# Fitting a nanobody to the surface of PqqD

How can a binder suit a surface where acids, bases and greasy side chains lie side by side? Charges need partners or water, while hydrophobic groups tend to seek cover. This is the problem posed by a site on bacterial coenzyme PQQ synthesis protein D (PqqD).

Target sequence: MPTSNQEVLSIVFRILEGLEYEVSPEGIVTILEKQEHKVQKFFRRLRFNIPKYKRISLDEYGSYIFLQIDGMKTVKDIGEKLEAKYGDKAQPLYERLLLFLNHIEVNCHYIEKINF

Starting nanobody sequence: DVQLVESGGGLVQPGGSLRLSCAASGRTSSIYITGWFRQAPGKEREFVVAINDDGRTRDAVSLEGRFTISRDNAKNTVYLQINSLRPEDTAVYYCASQPRRRIRNPETPNGYDYWGQGTLVTVSS

A model of the two together, with the target as the first chain:
């Protein structure tokens, strides 16, 4: 059965334990993904200068959303923050927000839903 | 840098109430989450309750709602109201904060960058 809109708007996310990231003075989030693949470890063993971390910067919109994810705000709360900050530029508000949250949860594994 | 100072601890009777204060100074605009933790002798530090910049709160389920957090932005002060005090609430109570630049799970002590020195609450038996 499809999840109701009210159920989706009540979801709370948290940033996964152990995820490393930096925030620039301008508010841009850069994710530091560990490079732990066998190939990367192999080349580091051979003393090649392969960075331990891959740096992935989010755009302004994604950075703002990411910084609202605190284990306490609901999707609705984040949407209200987006609307307050961007107004009409945030439209379509919840379609864009949910697409981004789903991407960083399911595809990137940066965040997870909190079970109550 | 942020400095946090707790106050309001003391000796109380079972069933009583107490309000703790956490006054913040320094770069207070960087504070995003303020949390209360407690540590009884011989036990690990335990999450009590937290509040974010929007006033949303998260409390420890095991404490059954007896602990309420609030904030006075004008005074840069966060409060912990403790009701129906029990002897097992005896502990040193700490406030802590997470800055906007490093937000983690509010229930995890390792996510907090700044800590006060603590204030002792003793509930007589």
């Amino acid at each position: 059965m499809p999840t109701s809109n009210q159920e989706v708007l009540s979801i709370v996310f948290r940033i996964l334990e152990g995820l490393e990231y930096e925030v620039s003075p301008e508010g841009i989030v850069t994710i530091l993904e560990k490079q732990e693949h066998k190939v990367q470890k192999f080349f580091r063993r051979l003393r090649f200068n392969i960075p331990k971390y891959k740096r992935i910067s989010l755009d302004e919109y994604g950075s703002y959303i990411f910084l609202q994810i605190d284990g306490m705000k609901t999707v609705k709360d984040i949407g209200e923050k987006l609307e307050a900050k961007y107004g009409d530029k945030a439209q379509p508000l919840y379609e864009r927000l949910l697409l981004f949250l789903n991407h960083i949860e399911v595809n990137c594994h940066y965040i997870e839903k909190i079970n109550f | 840098d942020v400095q946090l100072v707790e106050s309001g601890g003391g000796l109380v009777q079972p069933g009583g109430s107490l309000r703790l204060s956490c006054a913040a100074s320094g770069r207070t605009s960087s504070i995003y989450i303020t949390g209360w933790f407690r540590q009884a002798p011989g036990k690990e530090r335990e999450f009590v309750v937290a509040i974010n910049d929007d006033g949303r709160t998260r409390d420890a389920v095991s404490l059954e709602g007896r602990f309420t957090i609030s904030r006075d932005n004008a005074k840069n002060t966060v409060y912990l109201q403790i009701n129906s005090l029990r002897p097992e609430d005896t502990a040193v109570y700490y406030c802590a904060s997470q800055p906007r630049r490093r937000i983690r799970n509010p229930e995890t002590p390792n996510g907090y960058d700044y800590w006060g020195q603590g204030t002792l609450v003793t509930v007589s038996s």

All structures and outcomes here are computed predictions, unconfirmed by experiment. Residues are numbered sequentially along each chain, without an antibody numbering scheme. Every mutation lies in one of the nanobody's binding loops (CDR1, CDR2 or CDR3), and each trial modifies the current lead, the best design so far, and is compared with it.

## CDR3 and the target's strands

Q: In CDR3, Ile103 rests against target Asp70 and hydrogen-bonds through its backbone to target Tyr21. Can the Ile103→Pro variant be expected to out-bind the starting design?

A: Yes, it can, and it becomes the current lead. Pro103 keeps the hydrogen bond and now lies against target Leu67, while binder Asp53 gains a salt bridge to target Lys81. Proline restricts the backbone, so it may steady a useful loop shape while meeting a more suitable, nonpolar partner.

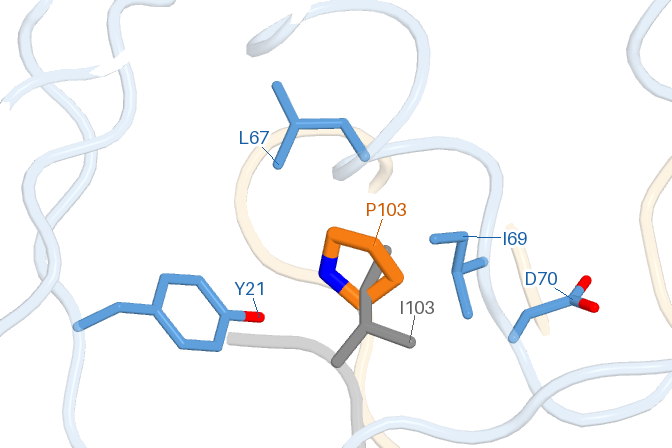
Ile103→Pro, with the old side chain in gray, the new one in orange, and target Tyr21, Leu67, Ile69 and Asp70 in blue. Dashes in these pictures mark polar contacts in a single prediction; the text counts only contacts that most of the models share.

Q: Nearby, binder Asn105 touches target Arg14 and hydrogen-bonds to the backbone of target Ile15. Is the Asn105→Pro variant predicted to bind worse than the current lead?

A: Yes, it is worse, and Asn105 stays. Proline only grazes those two residues. It cannot donate a hydrogen bond, and the lost link to Ile15 is a likely cause.

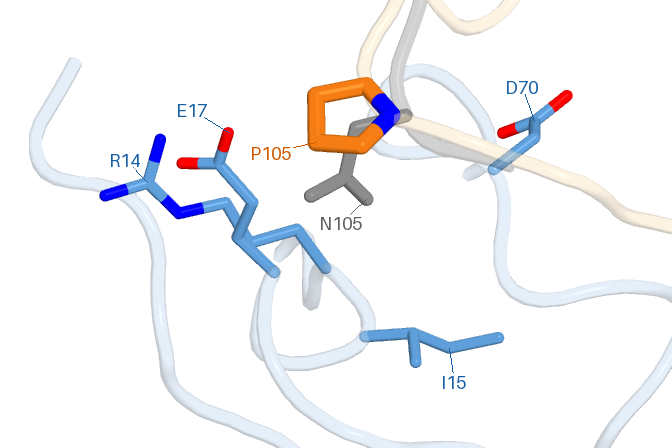
Asn105→Pro beside target Arg14, Ile15, Glu17 and Asp70.

Q: Thr108 of CDR3 hydrogen-bonds to target Glu17. Is Thr108→Ile likely to harm predicted binding?

A: No, it is likely neutral, and the lead is unchanged. Isoleucine still touches Glu17 but has no hydroxyl to offer. That bond apparently adds little, perhaps because water serves the glutamate equally well.

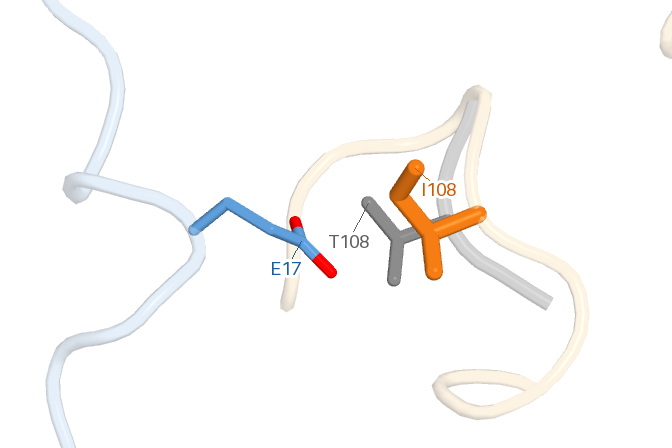
Thr108→Ile beside target Glu17.

## Around the target's Asp70–Met72 loop

Q: Arg58 of CDR2 hydrogen-bonds to the backbone of target Gly71, lies near target Arg14 and, like Pro106 of CDR3, contacts target Met72. Binder Arg104 touches target Tyr21 and bonds to the backbone of target Leu19. May I ask whether Arg58→His + Arg104→Tyr + Pro106→Phe is bad news for binding?

A: Yes, the prediction is bad news, and the set is dropped. His58 meets target Met72 and Phe116, and Phe106 covers target Gly71 and Met72, but Tyr104 hardly engages. Both arginines' hydrogen bonds vanish, as does binder Asn105's bond to target Ile15. These losses may explain the decline, though no single mutation can be blamed.

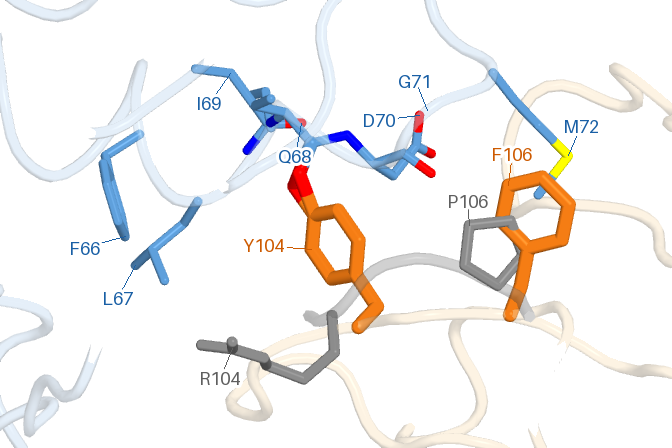
Arg104→Tyr + Pro106→Phe along target residues Phe66 to Met72.

Q: Tyr32 of CDR1 hydrogen-bonds to target Asp70 and Lys73. In CDR3, Asn105 contacts target Arg14 and Ile15, and Pro106 touches target Met72. Can the Tyr32→Phe + Asn105→His + Pro106→Phe variant out-bind the current lead?

A: Yes, it is predicted to, and all three mutations carry forward. Phe32 gives up the hydrogen bonds and rests on target Gln68 and Asp70. His105 keeps the bond to target Ile15 and adds contact with Glu17, while Phe106 spreads over target Gly71 and Met72. Broader packing may be the benefit, but the credit cannot be divided. Phe106 also appears in the preceding trial, so a losing combination need not condemn each member.

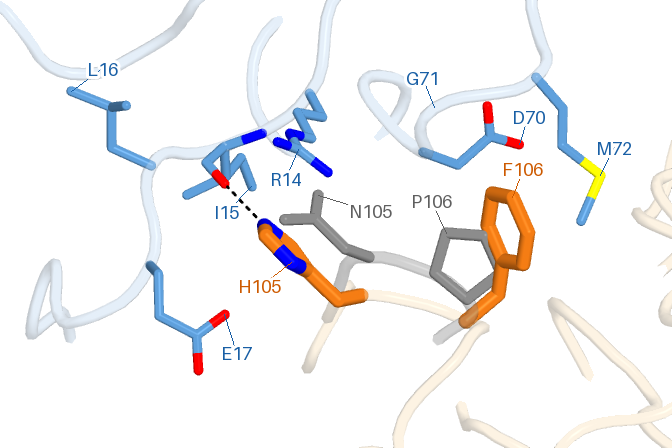
Asn105→His + Pro106→Phe with target Arg14 to Glu17 and Asp70 to Met72.

Q: Binder Phe32 now lies against target Gln68 and Asp70. Is the Phe32→Lys variant a worse binder than the current lead?

A: No, it is computed to be equivalent, and Phe32 stays. Lysine keeps both contacts and hydrogen-bonds to the backbone of target Leu67, but brings its positive charge near target Lys73. Gain and cost may cancel, and an aromatic ring seems optional here.

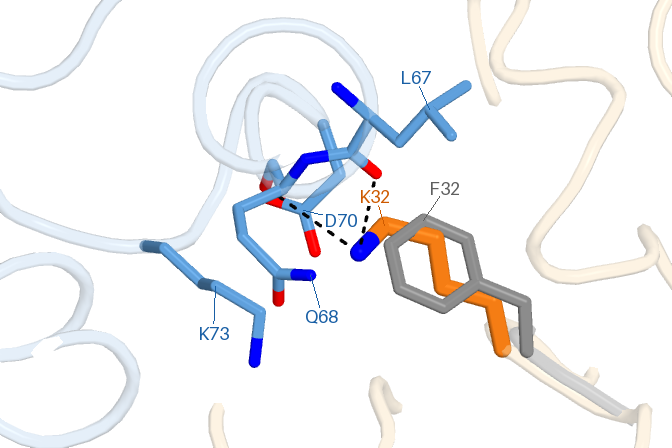
Phe32→Lys among target Leu67, Gln68, Asp70 and Lys73.

## CDR3 near target Val23

Q: Binder Arg101 hydrogen-bonds to the backbone of target Ser24 and Pro25. Is Arg101→Gly likely to harm binding?

A: No, it is predicted to be beneficial, and it joins the lead. Gly101 only brushes target Val23 and Leu67, and both bonds are gone, so the contacts do not explain the gain. Possibly the loop settles better with less bulk or more backbone freedom.

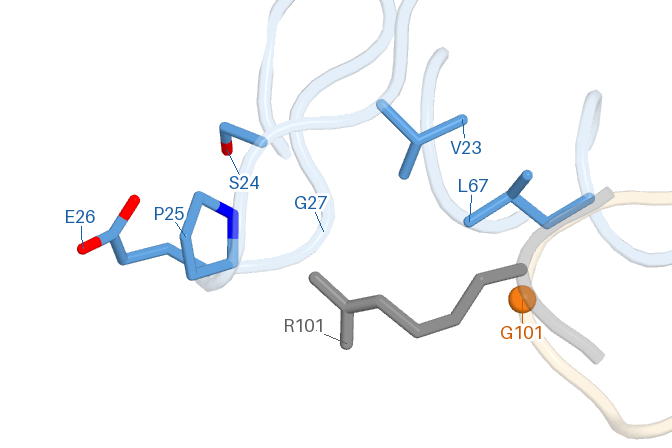
Arg101→Gly near target Val23 to Gly27 and Leu67.

Q: Binder Gly101 makes only glancing contact with target Val23 and Leu67. Would you say that Gly101→Trp is bad news for binding?

A: Yes, it is bad news in the prediction, and glycine stays. For all its size, tryptophan scarcely touches those same residues. This fits the idea that the position benefits from smallness or flexibility.

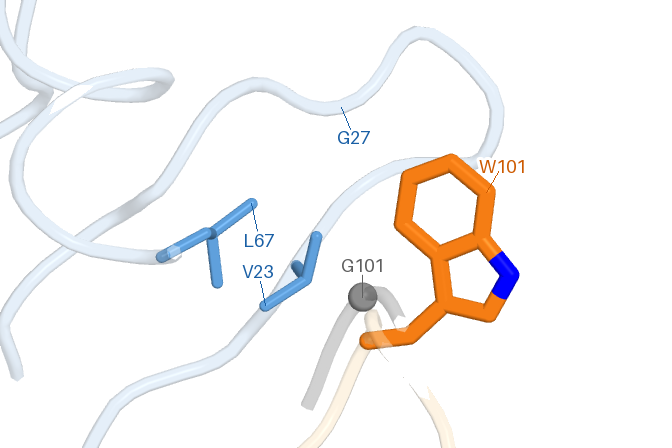
Gly101→Trp near target Val23, Gly27 and Leu67.

## CDR2 and the target's charged helix

Q: Binder Asp54 forms a salt bridge with target Lys81, while sitting near the like charge of target Asp77. Can the Asp54→Gln variant out-bind the current lead?

A: No, its predicted binding falls far short, and Asp54 stays. Glutamine touches target Lys73 and Lys81 but cannot form a salt bridge. The attraction to lysine apparently outweighs any repulsion from Asp77.

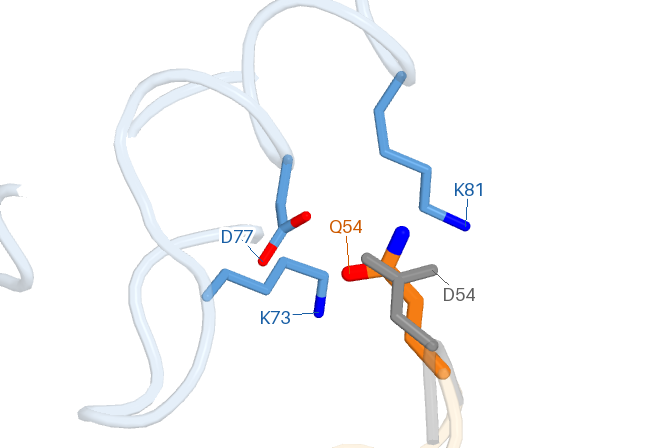
Asp54→Gln facing target Lys73, Asp77 and Lys81.

## The target backbone at Ile15

Q: His105 of CDR3 hydrogen-bonds to the backbone of target Ile15 and leans on target Glu17. Is the His105→Tyr variant expected to bind worse than the current lead?

A: Yes, it is worse, and histidine stays. Tyrosine bonds to target Arg14 instead, perhaps because it is too long for the original arrangement. As with proline here, losing the Ile15 bond accompanies a decline.

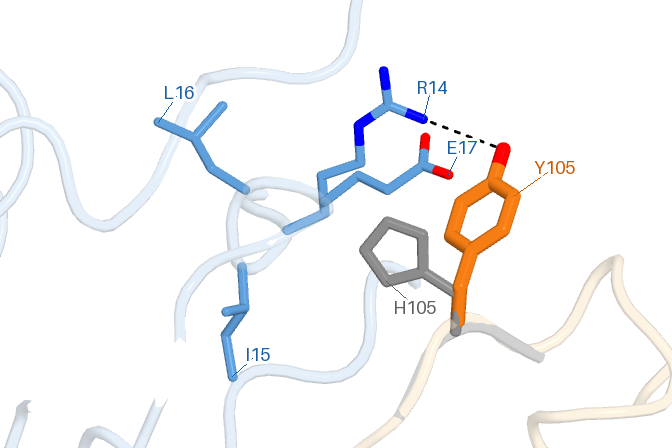
His105→Tyr beside target Arg14, Ile15, Leu16 and Glu17.

Q: Asn52 of CDR2 hydrogen-bonds to target Asp70 and touches Met72. In CDR3, Pro103 contacts target Ile15, Tyr21 and Leu67, and His105 holds target Ile15 and Glu17. Is Asn52→Arg + Pro103→Asn + His105→Pro likely to harm binding?

A: Yes, it is predicted to be very harmful, and the lead stands. The variant cannot be placed reliably on the target, so its contacts are unknown. Proline at 105 has already fared poorly alone, but any of the three mutations could contribute.

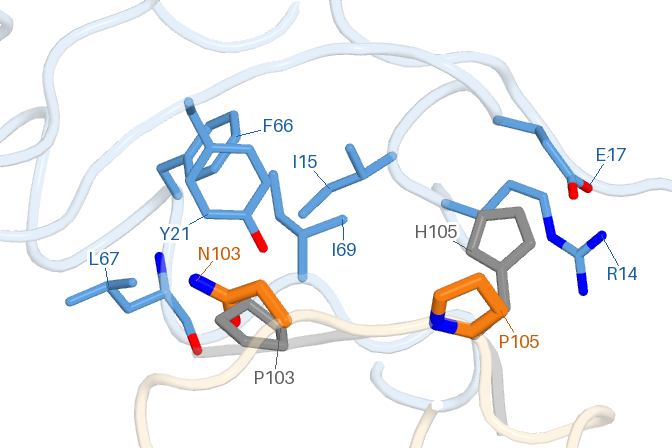
Pro103→Asn + His105→Pro, laid onto the earlier design's pose, near target Arg14, Ile15, Glu17, Tyr21 and Leu67.

## The target surface from Met72 to Lys81

Q: In CDR2, Ala50 just reaches target Met72, while Arg56 lies on it and forms a salt bridge with target Asp77. Gly101 of CDR3 skims target Val23 and Leu67. May I ask whether Ala50→Met + Arg56→Tyr + Gly101→Ala is bad news for binding?

A: Yes, the prediction is very bad news, and none is kept. No trustworthy arrangement of the complex emerges. Crowding around Met72, a lost charge pair and a stiffer CDR3 are all plausible causes that this trial cannot separate.

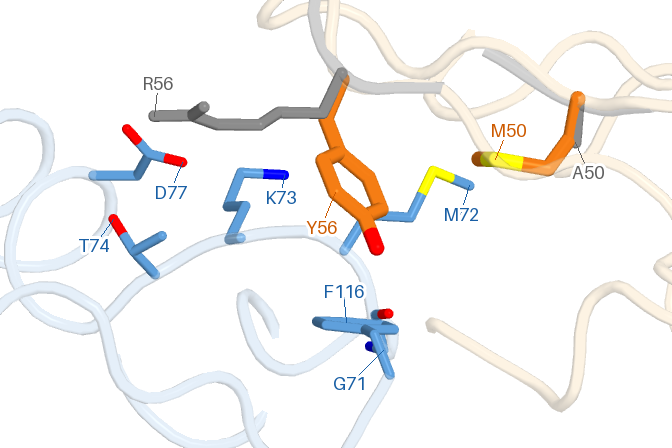
Ala50→Met + Arg56→Tyr, laid onto the earlier design's pose, near target Gly71 to Thr74, Asp77 and Phe116.

Q: Consider again binder Asp54, paired with target Lys81 and close to Asp77. Can the Asp54→Tyr variant out-bind the current lead?

A: No, it is predicted to fall short and is set aside. Tyrosine contacts target Lys73, Asp77, Glu80 and Lys81, and hydrogen-bonds to Glu80. This may soften the loss compared with glutamine, yet both neutral replacements suggest that the negative charge matters.

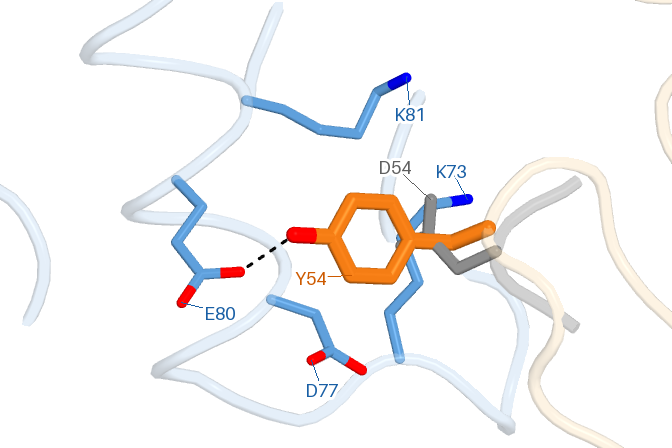
Asp54→Tyr facing target Lys73, Asp77, Glu80 and Lys81.

Q: Binder Arg56 both covers target Met72 and pairs with target Asp77. Is the Arg56→Leu variant worse at binding than the current lead?

A: Yes, it is modelled as worse, so arginine stays. Leucine touches target Met72 and Lys73 but forfeits the salt bridge. Nonpolar contact seems to do only part of arginine's job.

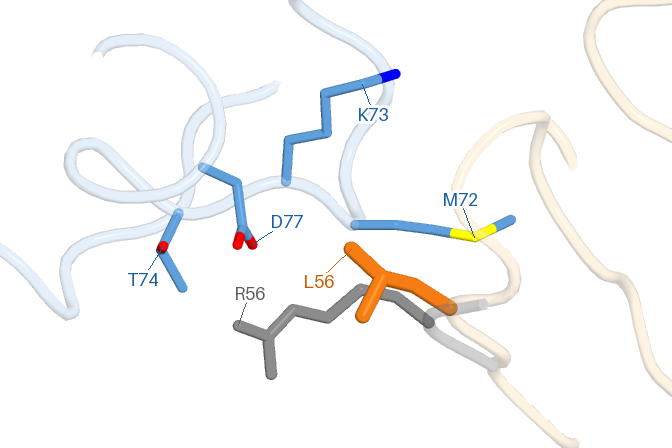
Arg56→Leu beside target Met72, Lys73, Thr74 and Asp77.

Q: Phe106 of CDR3 lies over target Gly71 and Met72. Is Phe106→Asp likely to harm binding?

A: Yes, the predicted harm is large, and Phe106 stays. Aspartate hardly reaches target Asp70 and Met72. It probably leaves the methionine less covered while bringing a negative charge toward another acid.

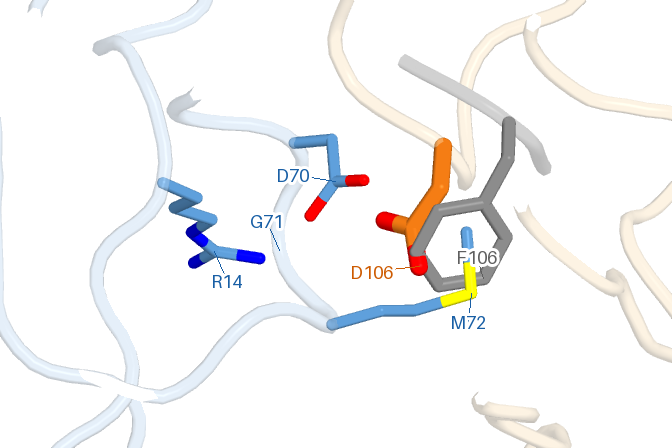
Phe106→Asp with target Arg14, Asp70, Gly71 and Met72.

Q: Ile33 of CDR1 also rests against target Met72. Would you say that Ile33→Trp is bad news for binding?

A: Yes, it is computed to be very bad news, and isoleucine stays. No dependable placement is found, so there are no contacts to explain the result. With several binder side chains already around Met72, an indole ring may simply not fit.

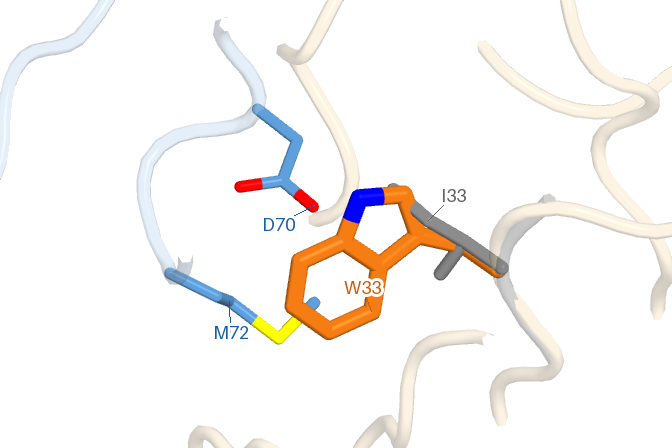
Ile33→Trp, laid onto the earlier design's pose, beside target Asp70 and Met72.

## The whole interface

The best design carries Tyr32→Phe + Arg101→Gly + Ile103→Pro + Asn105→His + Pro106→Phe. It is predicted to bind far better than the starting nanobody, and its interface is modelled with confidence.

Final sequence: DVQLVESGGGLVQPGGSLRLSCAASGRTSSIFITGWFRQAPGKEREFVVAINDDGRTRDAVSLEGRFTISRDNAKNTVYLQINSLRPEDTAVYYCASQPRGRPRHFETPNGYDYWGQGTLVTVSS

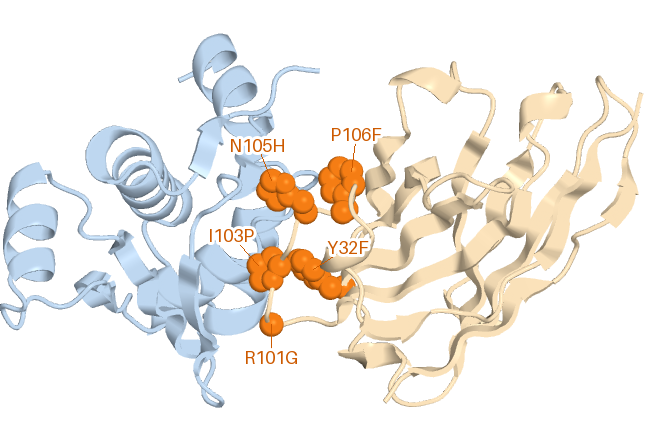
The final complex, with the target in pale blue, the binder in pale orange, and side chains that differ from the start as orange spheres.

The predictions favor a snug hydrophobic cover for target Met72, supplied by binder Ile33 and Phe106 together with Asn52, Arg56 and Arg58. Beside it, they favor complementary polar groups in CDR2: Asp53 and Asp54 toward the target's lysines, Arg56 toward target Asp77, and Asn52 toward target Asp70. The roles of Asn52, Asp53 and Arg58 are inferred from contacts, since none is changed alone.

In CDR3, they favor glycine at 101, proline at 103, and a side chain at 105, such as histidine, that preserves the hydrogen bond to target Ile15. Binder positions 32 and 108 appear more tolerant. The changes to avoid are neutral replacements at 54 or 56, great bulk at 33 or 101, proline or tyrosine at 105, and an acid at 106.